Side-chain replacements in an antibody Fv modelled against a DUF2188 protein

The target was a DUF2188 domain-containing protein from Bacteroidota, possibly a single domain of it.

Target sequence: MRRFHLTPVFQFWLLKEDGDKTSYKVFKTNKKIAIKKCAEELNLLGSGVSLIIHKRDGKFQEERTYPRKADPKSSPG

Starting Fv, numbered sequentially along each chain: VH: QVQLVQSGAEVKKPGESVKVSCKASGYTSISDTIHWVRQAPGQGLEWMGWISIYYDIDQYNEKFKGRVTITADKSTSTAYMELSSLRSEDTAVYYCARANYYSSYWGQGTTVTVSS VL: DIQMTQSPSSLSASVGDRVTITCKASQNVGDEFAWYQQKPGKAPKLLISSATNLQSGVPSRFSGSGSGTDFTLTISSLQPEDFATYFCQQTKDSPVTFGQGTKVEIK

Folding the sequences together gives this model.
Amino acid sequence: MRRFHLTPVFQFWLLKEDGDKTSYKVFKTNKKIAIKKCAEELNLLGSGVSLIIHKRDGKFQEERTYPRKADPKSSPG
Amino acid sequence: QVQLVQSGAEVKKPGESVKVSCKASGYTSISDTIHWVRQAPGQGLEWMGWISIYYDIDQYNEKFKGRVTITADKSTSTAYMELSSLRSEDTAVYYCARANYYSSYWGQGTTVTVSS
Amino acid sequence: DIQMTQSPSSLSASVGDRVTITCKASQNVGDEFAWYQQKPGKAPKLLISSATNLQSGVPSRFSGSGSGTDFTLTISSLQPEDFATYFCQQTKDSPVTFGQGTKVEIK
């Protein structure tokens, strides 16, 4: 399964796939909007992918699976 | 250990430009950013903007829109801040600061004096 | 812009005194808040990140508290090297903004 990370770069958010050294997307938004944009992007890939969402301090927060019907929804957090 | 070394003091006339360099020693992480902050004599701190060392990401304080350009050279670990159309109120000490998730390190400051 | 208002603007204190400095943000900044110390002719030095996280190498007499809009820096027993100007900072929103500073002077 392809794995992506959403990590902070100061006040902005970076989407990058594991092992990809050259491709990334930057969201110049708050975290909530950045997560929404990630969902839009990842839902279009046509196969199940994993998104690791990080806290402001870079530590793991949660994992989501896309497309949304493959995503095992968890507690708010 | 991290050090930021800035270029030397500058004396400028109104209307000119100044470009201040900030060389980082030591390796930077994916989360590292370089911020530029200035301090006019006897005044507080004013944030100007930041740049990512590794990515093409920057953000500017709108107060300086059109006058400030922040760039970085990854191969030399050096960031630059250029301020154009200088005015007397731009007289200040200009600091670069390296930040990541857990730390913030500051350069020694660069005095820029704008006078006729 | 989020305005950061420090109190007091200056204070005089003796070695050994307990010193308290407050900072109020004009909007909720959560814990995206820091305290800096600046000595004359020197760059600011980060003391406390995320409102309460004491930085490595900073003496334990320094502590930070608060969240949201109201923040406090406390020096439990003032030392000679603590005479400096202290700044609060928010990093929640752009532009990043600092308080006006609090100068701590020898009585």

All structures and binding outcomes here were computed predictions, and none was measured experimentally.

Step 1 combined VH Ile57→Thr and Tyr101→Leu in the starting design, the initial reference. Ile57 (CDR-H2) had packed against target Val9, Phe12 and Val26, and Tyr101 (CDR-H3) against target Pro8, Asp57 and Gly58. Computationally, the variant bound less well than the reference. It could not be placed reliably; polar Thr may have suited the nonpolar patch less well than Ile.

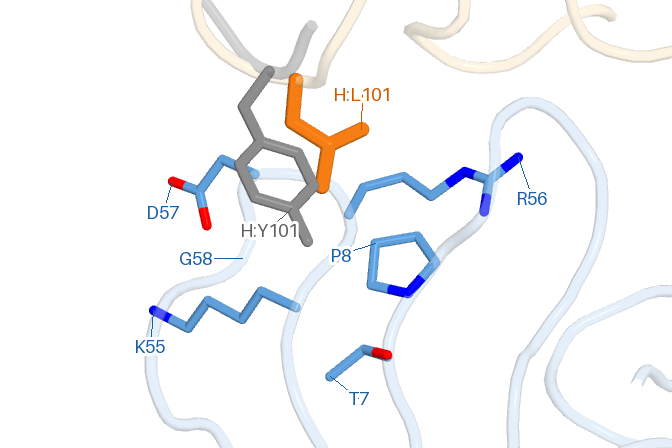
VH Tyr101→Leu near target Pro8, Asp57 and Gly58, with the old side chain gray, the new one orange and target residues blue. These views use one predicted model apiece and draw its polar contacts as dashes; the description keeps to bonds found in a majority of the models.

Step 2 paired VH Tyr55→Arg with Tyr101→Phe. Tyr55 (CDR-H2) had rested on target Leu14 and Tyr24. The predicted hold on the target became far looser. No dependable structure emerged, though charged Arg was plausibly a poor substitute for a ring on this hydrophobic surface.

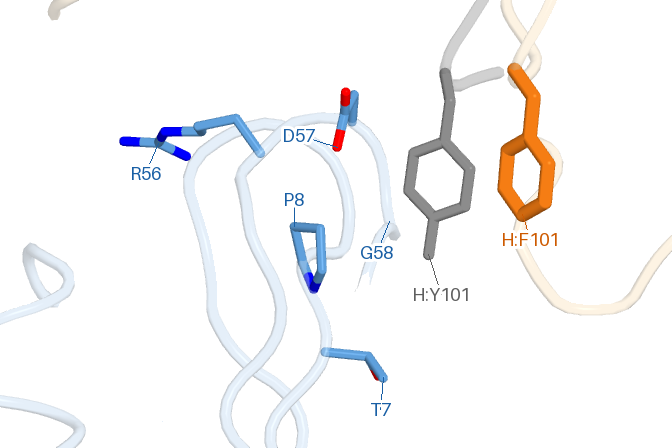
VH Tyr101→Phe, superimposed on the reference pose, near target Pro8, Asp57 and Gly58.

Step 3 revisited both tyrosines with VH Tyr55→Phe and Tyr101→Leu. Predicted binding was essentially flat, and the reference stood. Phe55 kept target Leu14 and Tyr24 and added Lys16, suggesting that the ring mattered more than its hydroxyl. Leu101 lay against target Arg56, while VH Tyr102 lost its hydrogen bond to the target Asp57 backbone.

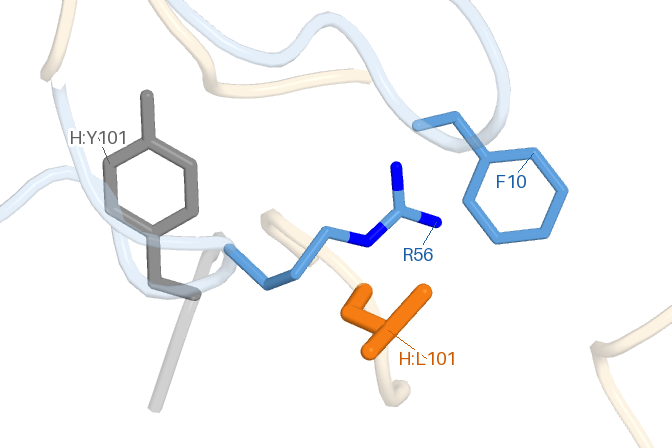
VH Tyr101→Leu near target Phe10 and Arg56, with the old binder superimposed on the new pose.

Step 4 introduced VL Glu32→Asp and Ser94→Thr. Glu32 (CDR-L1) had formed a salt bridge with target Arg56, and Ser94 (CDR-L3) a backbone hydrogen bond to target Gln11. The variant compared unfavorably with the reference in predicted binding. Its position was uncertain. The shorter Asp may have reached Arg56 poorly, or branched Thr may have disturbed its loop.

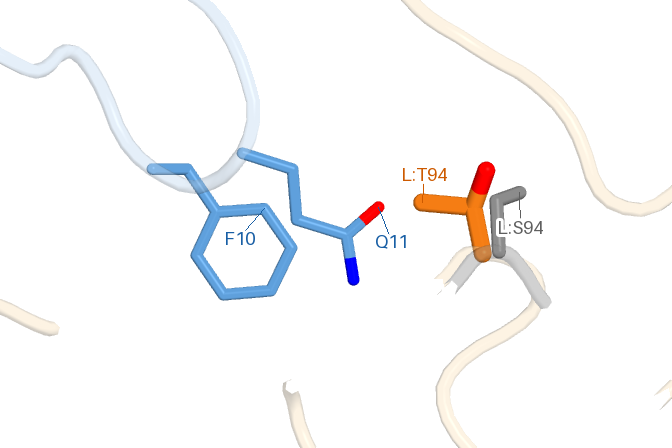
VL Ser94→Thr, superimposed on the reference pose, near target Phe10 and Gln11.

Step 5 tested VH His35→Tyr with Tyr101→Ile. His35 (CDR-H1) had packed against target Phe10. The modelled hold loosened. No binding arrangement was well supported, but the larger Tyr35 may have crowded Phe10.

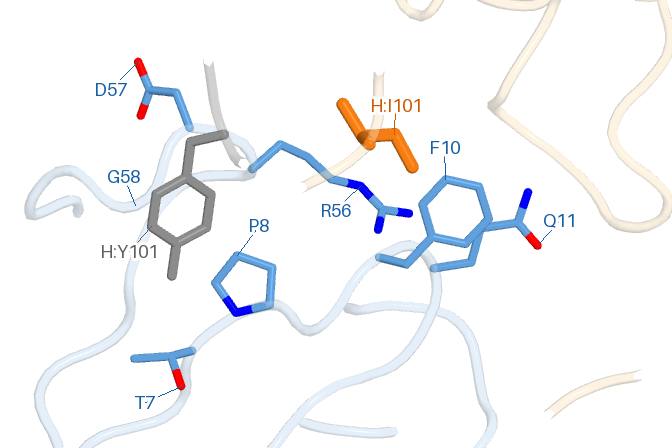
VH Tyr101→Ile, superimposed on the reference pose, near target Pro8, Phe10, Asp57 and Gly58.

Step 6 combined VH Ser52→Asn and Tyr102→Val. Ser52 (CDR-H2) had grazed target Val9, and Tyr102 (CDR-H3) had hydrogen-bonded to the target Asp57 backbone. Predicted binding stayed about level, leaving the reference unchanged. Asn52 settled against Val9, Val102 made no lasting contact, and VH Asp56 lost its backbone hydrogen bond to target Tyr24. The gain and losses may have offset each other.

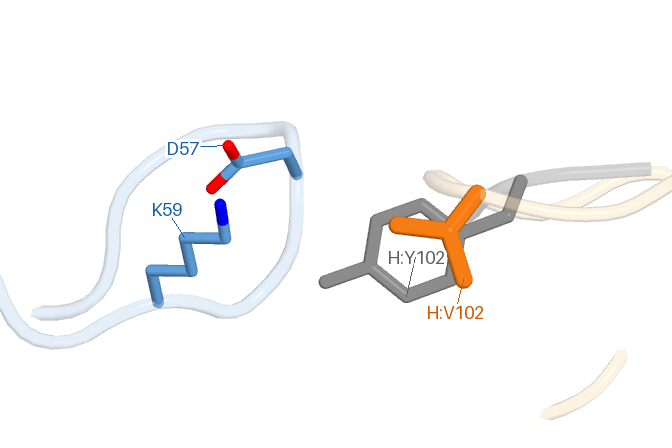
VH Tyr102→Val near target Asp57 and Lys59.

Step 7 paired VH Ile30→Pro with VL Thr91→Leu. Ile30 (CDR-H1) had no persistent target contact, whereas Thr91 (CDR-L3) had packed on target Phe10 and made a backbone hydrogen bond to target Gln11. Computationally, the variant bound better, and it became the reference. Leu91 kept both interactions and Pro30 remained out of contact, while VH Tyr101 left target Pro8 and VH Tyr102 lost its bond to target Asp57. Leu may have offered Phe10 a more hydrophobic surface, or Pro may have stiffened its loop.

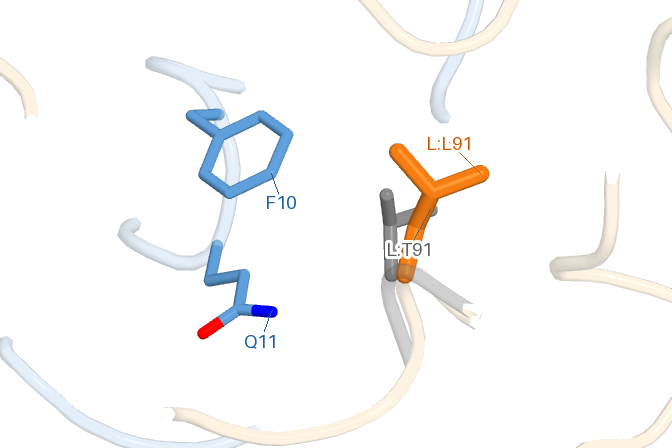
VL Thr91→Leu beside target Phe10 and Gln11.

Step 8 introduced VH Ser52→Lys and VL Ser94→Thr. In the reference, these serines only brushed target Val9 and Gln11, respectively. The predicted hold was much looser. The complex could not be modelled with confidence. Long, charged Lys may have fitted poorly where Asn had been tolerated, although Thr94 could also have contributed.

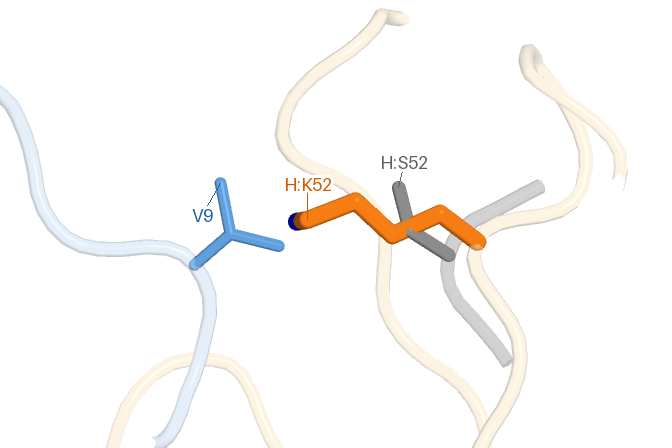
VH Ser52→Lys, superimposed on the reference pose, near target Val9.

Step 9 tested VH Tyr101→Lys with VL Asp93→Glu. Tyr101 had by then packed against target Phe10 and Arg56, also hydrogen-bonding to the latter, while Asp93 (CDR-L3) skimmed target Gln11. Predicted binding went down. Lys101 contacted only target Asp57, and Glu93 remained marginal. Losing the contacts with Phe10 and Arg56 was the likelier cost.

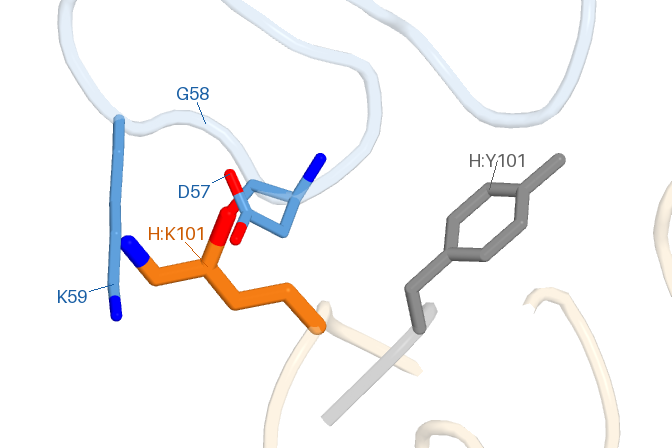
VH Tyr101→Lys near target Asp57, Gly58 and Lys59, with the old binder superimposed on the new pose.

Step 10 combined VL Gly30→Asp and Lys92→Thr. Gly30 (CDR-L1) had no stable contact, and Lys92 (CDR-L3) only lightly met target Gln11. In the prediction the variant bound more favorably, and it became the reference. Contacts were unchanged and did not explain this. Both replacements made the binder more negative, which may have suited a target rich in Lys and Arg.

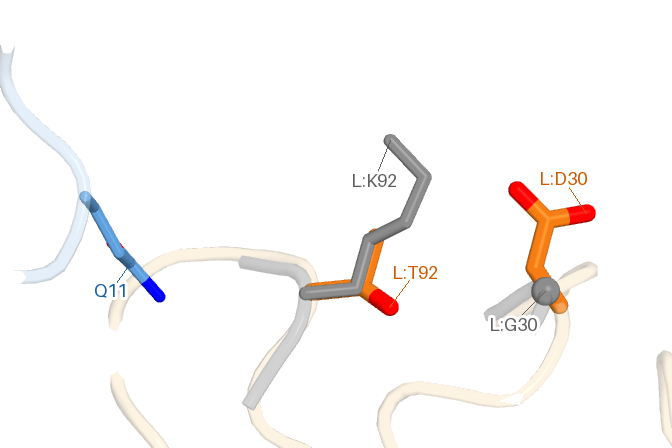
VL Lys92→Thr and Gly30→Asp, shown with target Gln11.

Step 11 paired VH Tyr101→Trp with VL Leu91→Met. Both old residues had lain against target Phe10, with Tyr101 also touching target Arg56 and Leu91 backbone-bonded to target Gln11. The computed hold weakened. Met91 preserved the Leu contacts, and Trp101 kept those of Tyr while adding Gln11, so the contacts gave no evident cause.

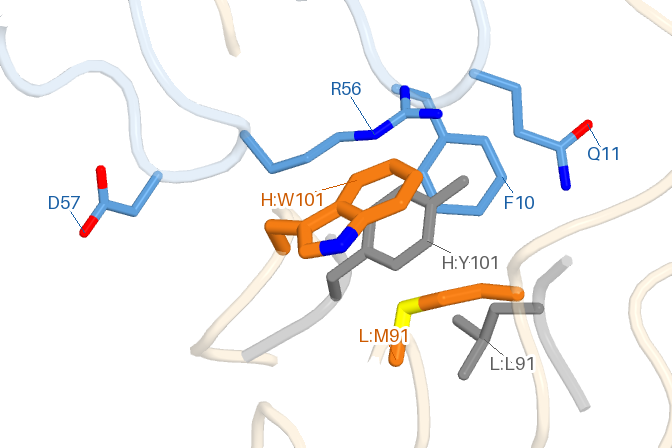
VH Tyr101→Trp and VL Leu91→Met near target Phe10, Gln11 and Arg56.

Step 12 introduced VH His35→Leu and Trp50→Tyr. His35 had touched target Phe10, and Trp50 (CDR-H2) had covered target Val9, Phe10 and Phe12. Predicted binding rose, and both replacements were carried forward. Leu35 stayed on Phe10, and Tyr50 lay along Phe10, Gln11 and Phe12. VH Thr33 and Trp47 joined the packing on Phe10 as VH Tyr101 left it, and VH Ser52 took over from VH Gln59 at Phe12. The smaller ring and nonpolar Leu may together have let Phe10 seat more snugly.

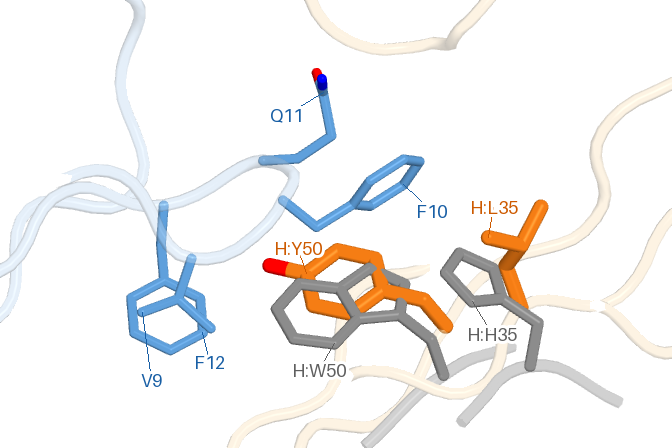
VH Trp50→Tyr and His35→Leu beside target Val9, Phe10, Gln11 and Phe12.

Step 13 tested VH Leu35→Val with Ser103→Thr. Leu35 had packed on target Phe10, which Ser103 (CDR-H3) just reached. The variant was computed to bind better and became the reference. Both positions kept those contacts. VL Ser94 gained a hydrogen bond to target Gln11, while VH Asp58 lost a backbone hydrogen bond to target Lys28. Compact Val may have left Phe10 more room, though its effect was not separated from that of Thr103.

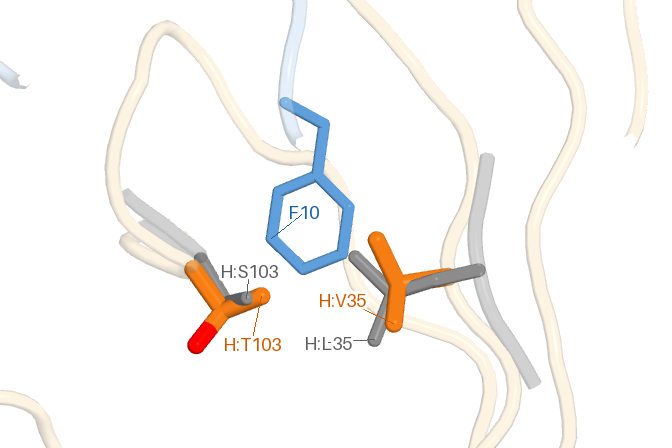
VH Leu35→Val and Ser103→Thr around target Phe10.

Step 14 combined VH Tyr55→Met and Ile57→Tyr. In the reference, Tyr55 spanned target Val9, Phe12, Leu14 and Tyr24, and Ile57 touched target Phe12 and Val26. The predicted hold loosened sharply. Met55 retained only Leu14 and Tyr24, while Tyr57 added Val9. VH Gln59 regained Phe12 and VL Asp93 made a backbone hydrogen bond to target Gln11, but VH Tyr50 lost its packing on Gln11 and its hydrogen bonds to the Gln11 and Phe12 backbone. Moving the aromatic bulk from position 55 to 57 may have pushed this target segment away from Tyr50.

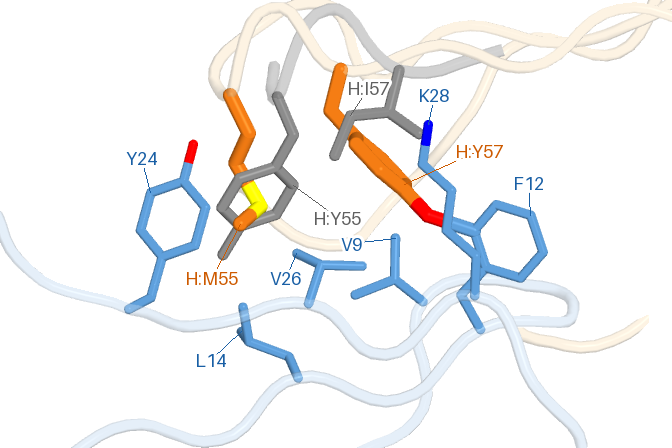
VH Tyr55→Met and Ile57→Tyr near target Val9, Phe12, Leu14, Tyr24 and Val26.

Step 15 paired VH Ile57→Leu with VL Glu32→Asn. Ile57 had rested on target Phe12 and Val26, and Glu32 had packed against target Arg56 and formed a salt bridge with it. Predicted binding fell steeply. No credible placement was obtained. Neutral, shorter Asn could not have kept the salt bridge, and Leu may have matched the patch less well than Ile.

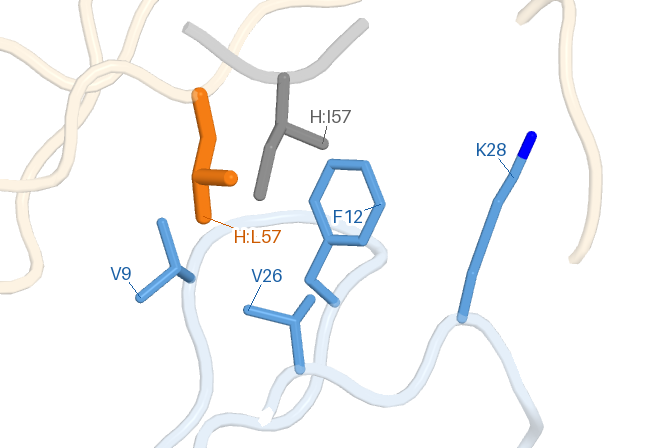
VH Ile57→Leu near target Val9, Phe12 and Val26.

The best design was that of step 13, which had a confidently modelled interface and was predicted to bind far better than the start. It carried VH Ile30→Pro, His35→Val, Trp50→Tyr and Ser103→Thr, with VL Gly30→Asp, Thr91→Leu and Lys92→Thr.

Final sequence: VH: QVQLVQSGAEVKKPGESVKVSCKASGYTSPSDTIVWVRQAPGQGLEWMGYISIYYDIDQYNEKFKGRVTITADKSTSTAYMELSSLRSEDTAVYYCARANYYTSYWGQGTTVTVSS VL: DIQMTQSPSSLSASVGDRVTITCKASQNVDDEFAWYQQKPGKAPKLLISSATNLQSGVPSRFSGSGSGTDFTLTISSLQPEDFATYFCQQLTDSPVTFGQGTKVEIK

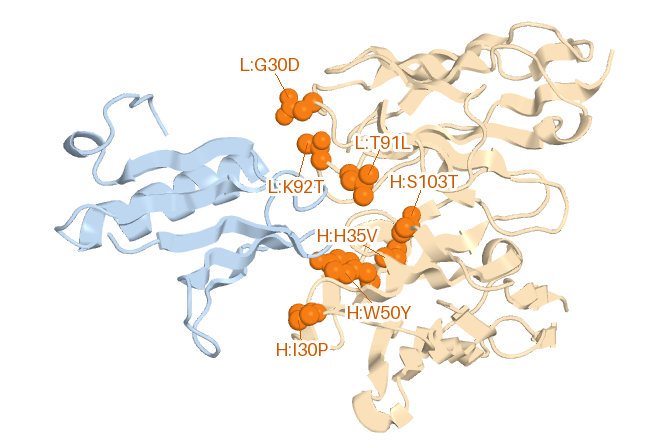
The final complex, with the target pale blue, the binder pale orange and side chains differing from the start as orange spheres.

Overall, the predictions favored a largely nonpolar pocket for target Phe10, lined by VH Thr33, Val35, Trp47, Tyr50 and Ala99 and VL Leu91 and Val96. It appeared to suit a small aliphatic residue at VH 35, Leu at VL 91, and Tyr at VH 50, which also hydrogen-bonded to the backbone of target Gln11 and Phe12. The adjoining target surface of Val9, Phe12, Leu14, Tyr24 and Val26 favored an aromatic ring at VH 55 and Ile at VH 57. Target Arg56 was best served by the long acidic side chain of VL Glu32, alongside VH Tyr101, which no variant improved upon.

Because replacements came in pairs, individual preferences remained inferences. With that caveat, the predictions argued against positive charge at VH 52, 55 or 101, large rings at VH 35 or 57, Thr at VL 94, and shortening or neutralizing VL Glu32.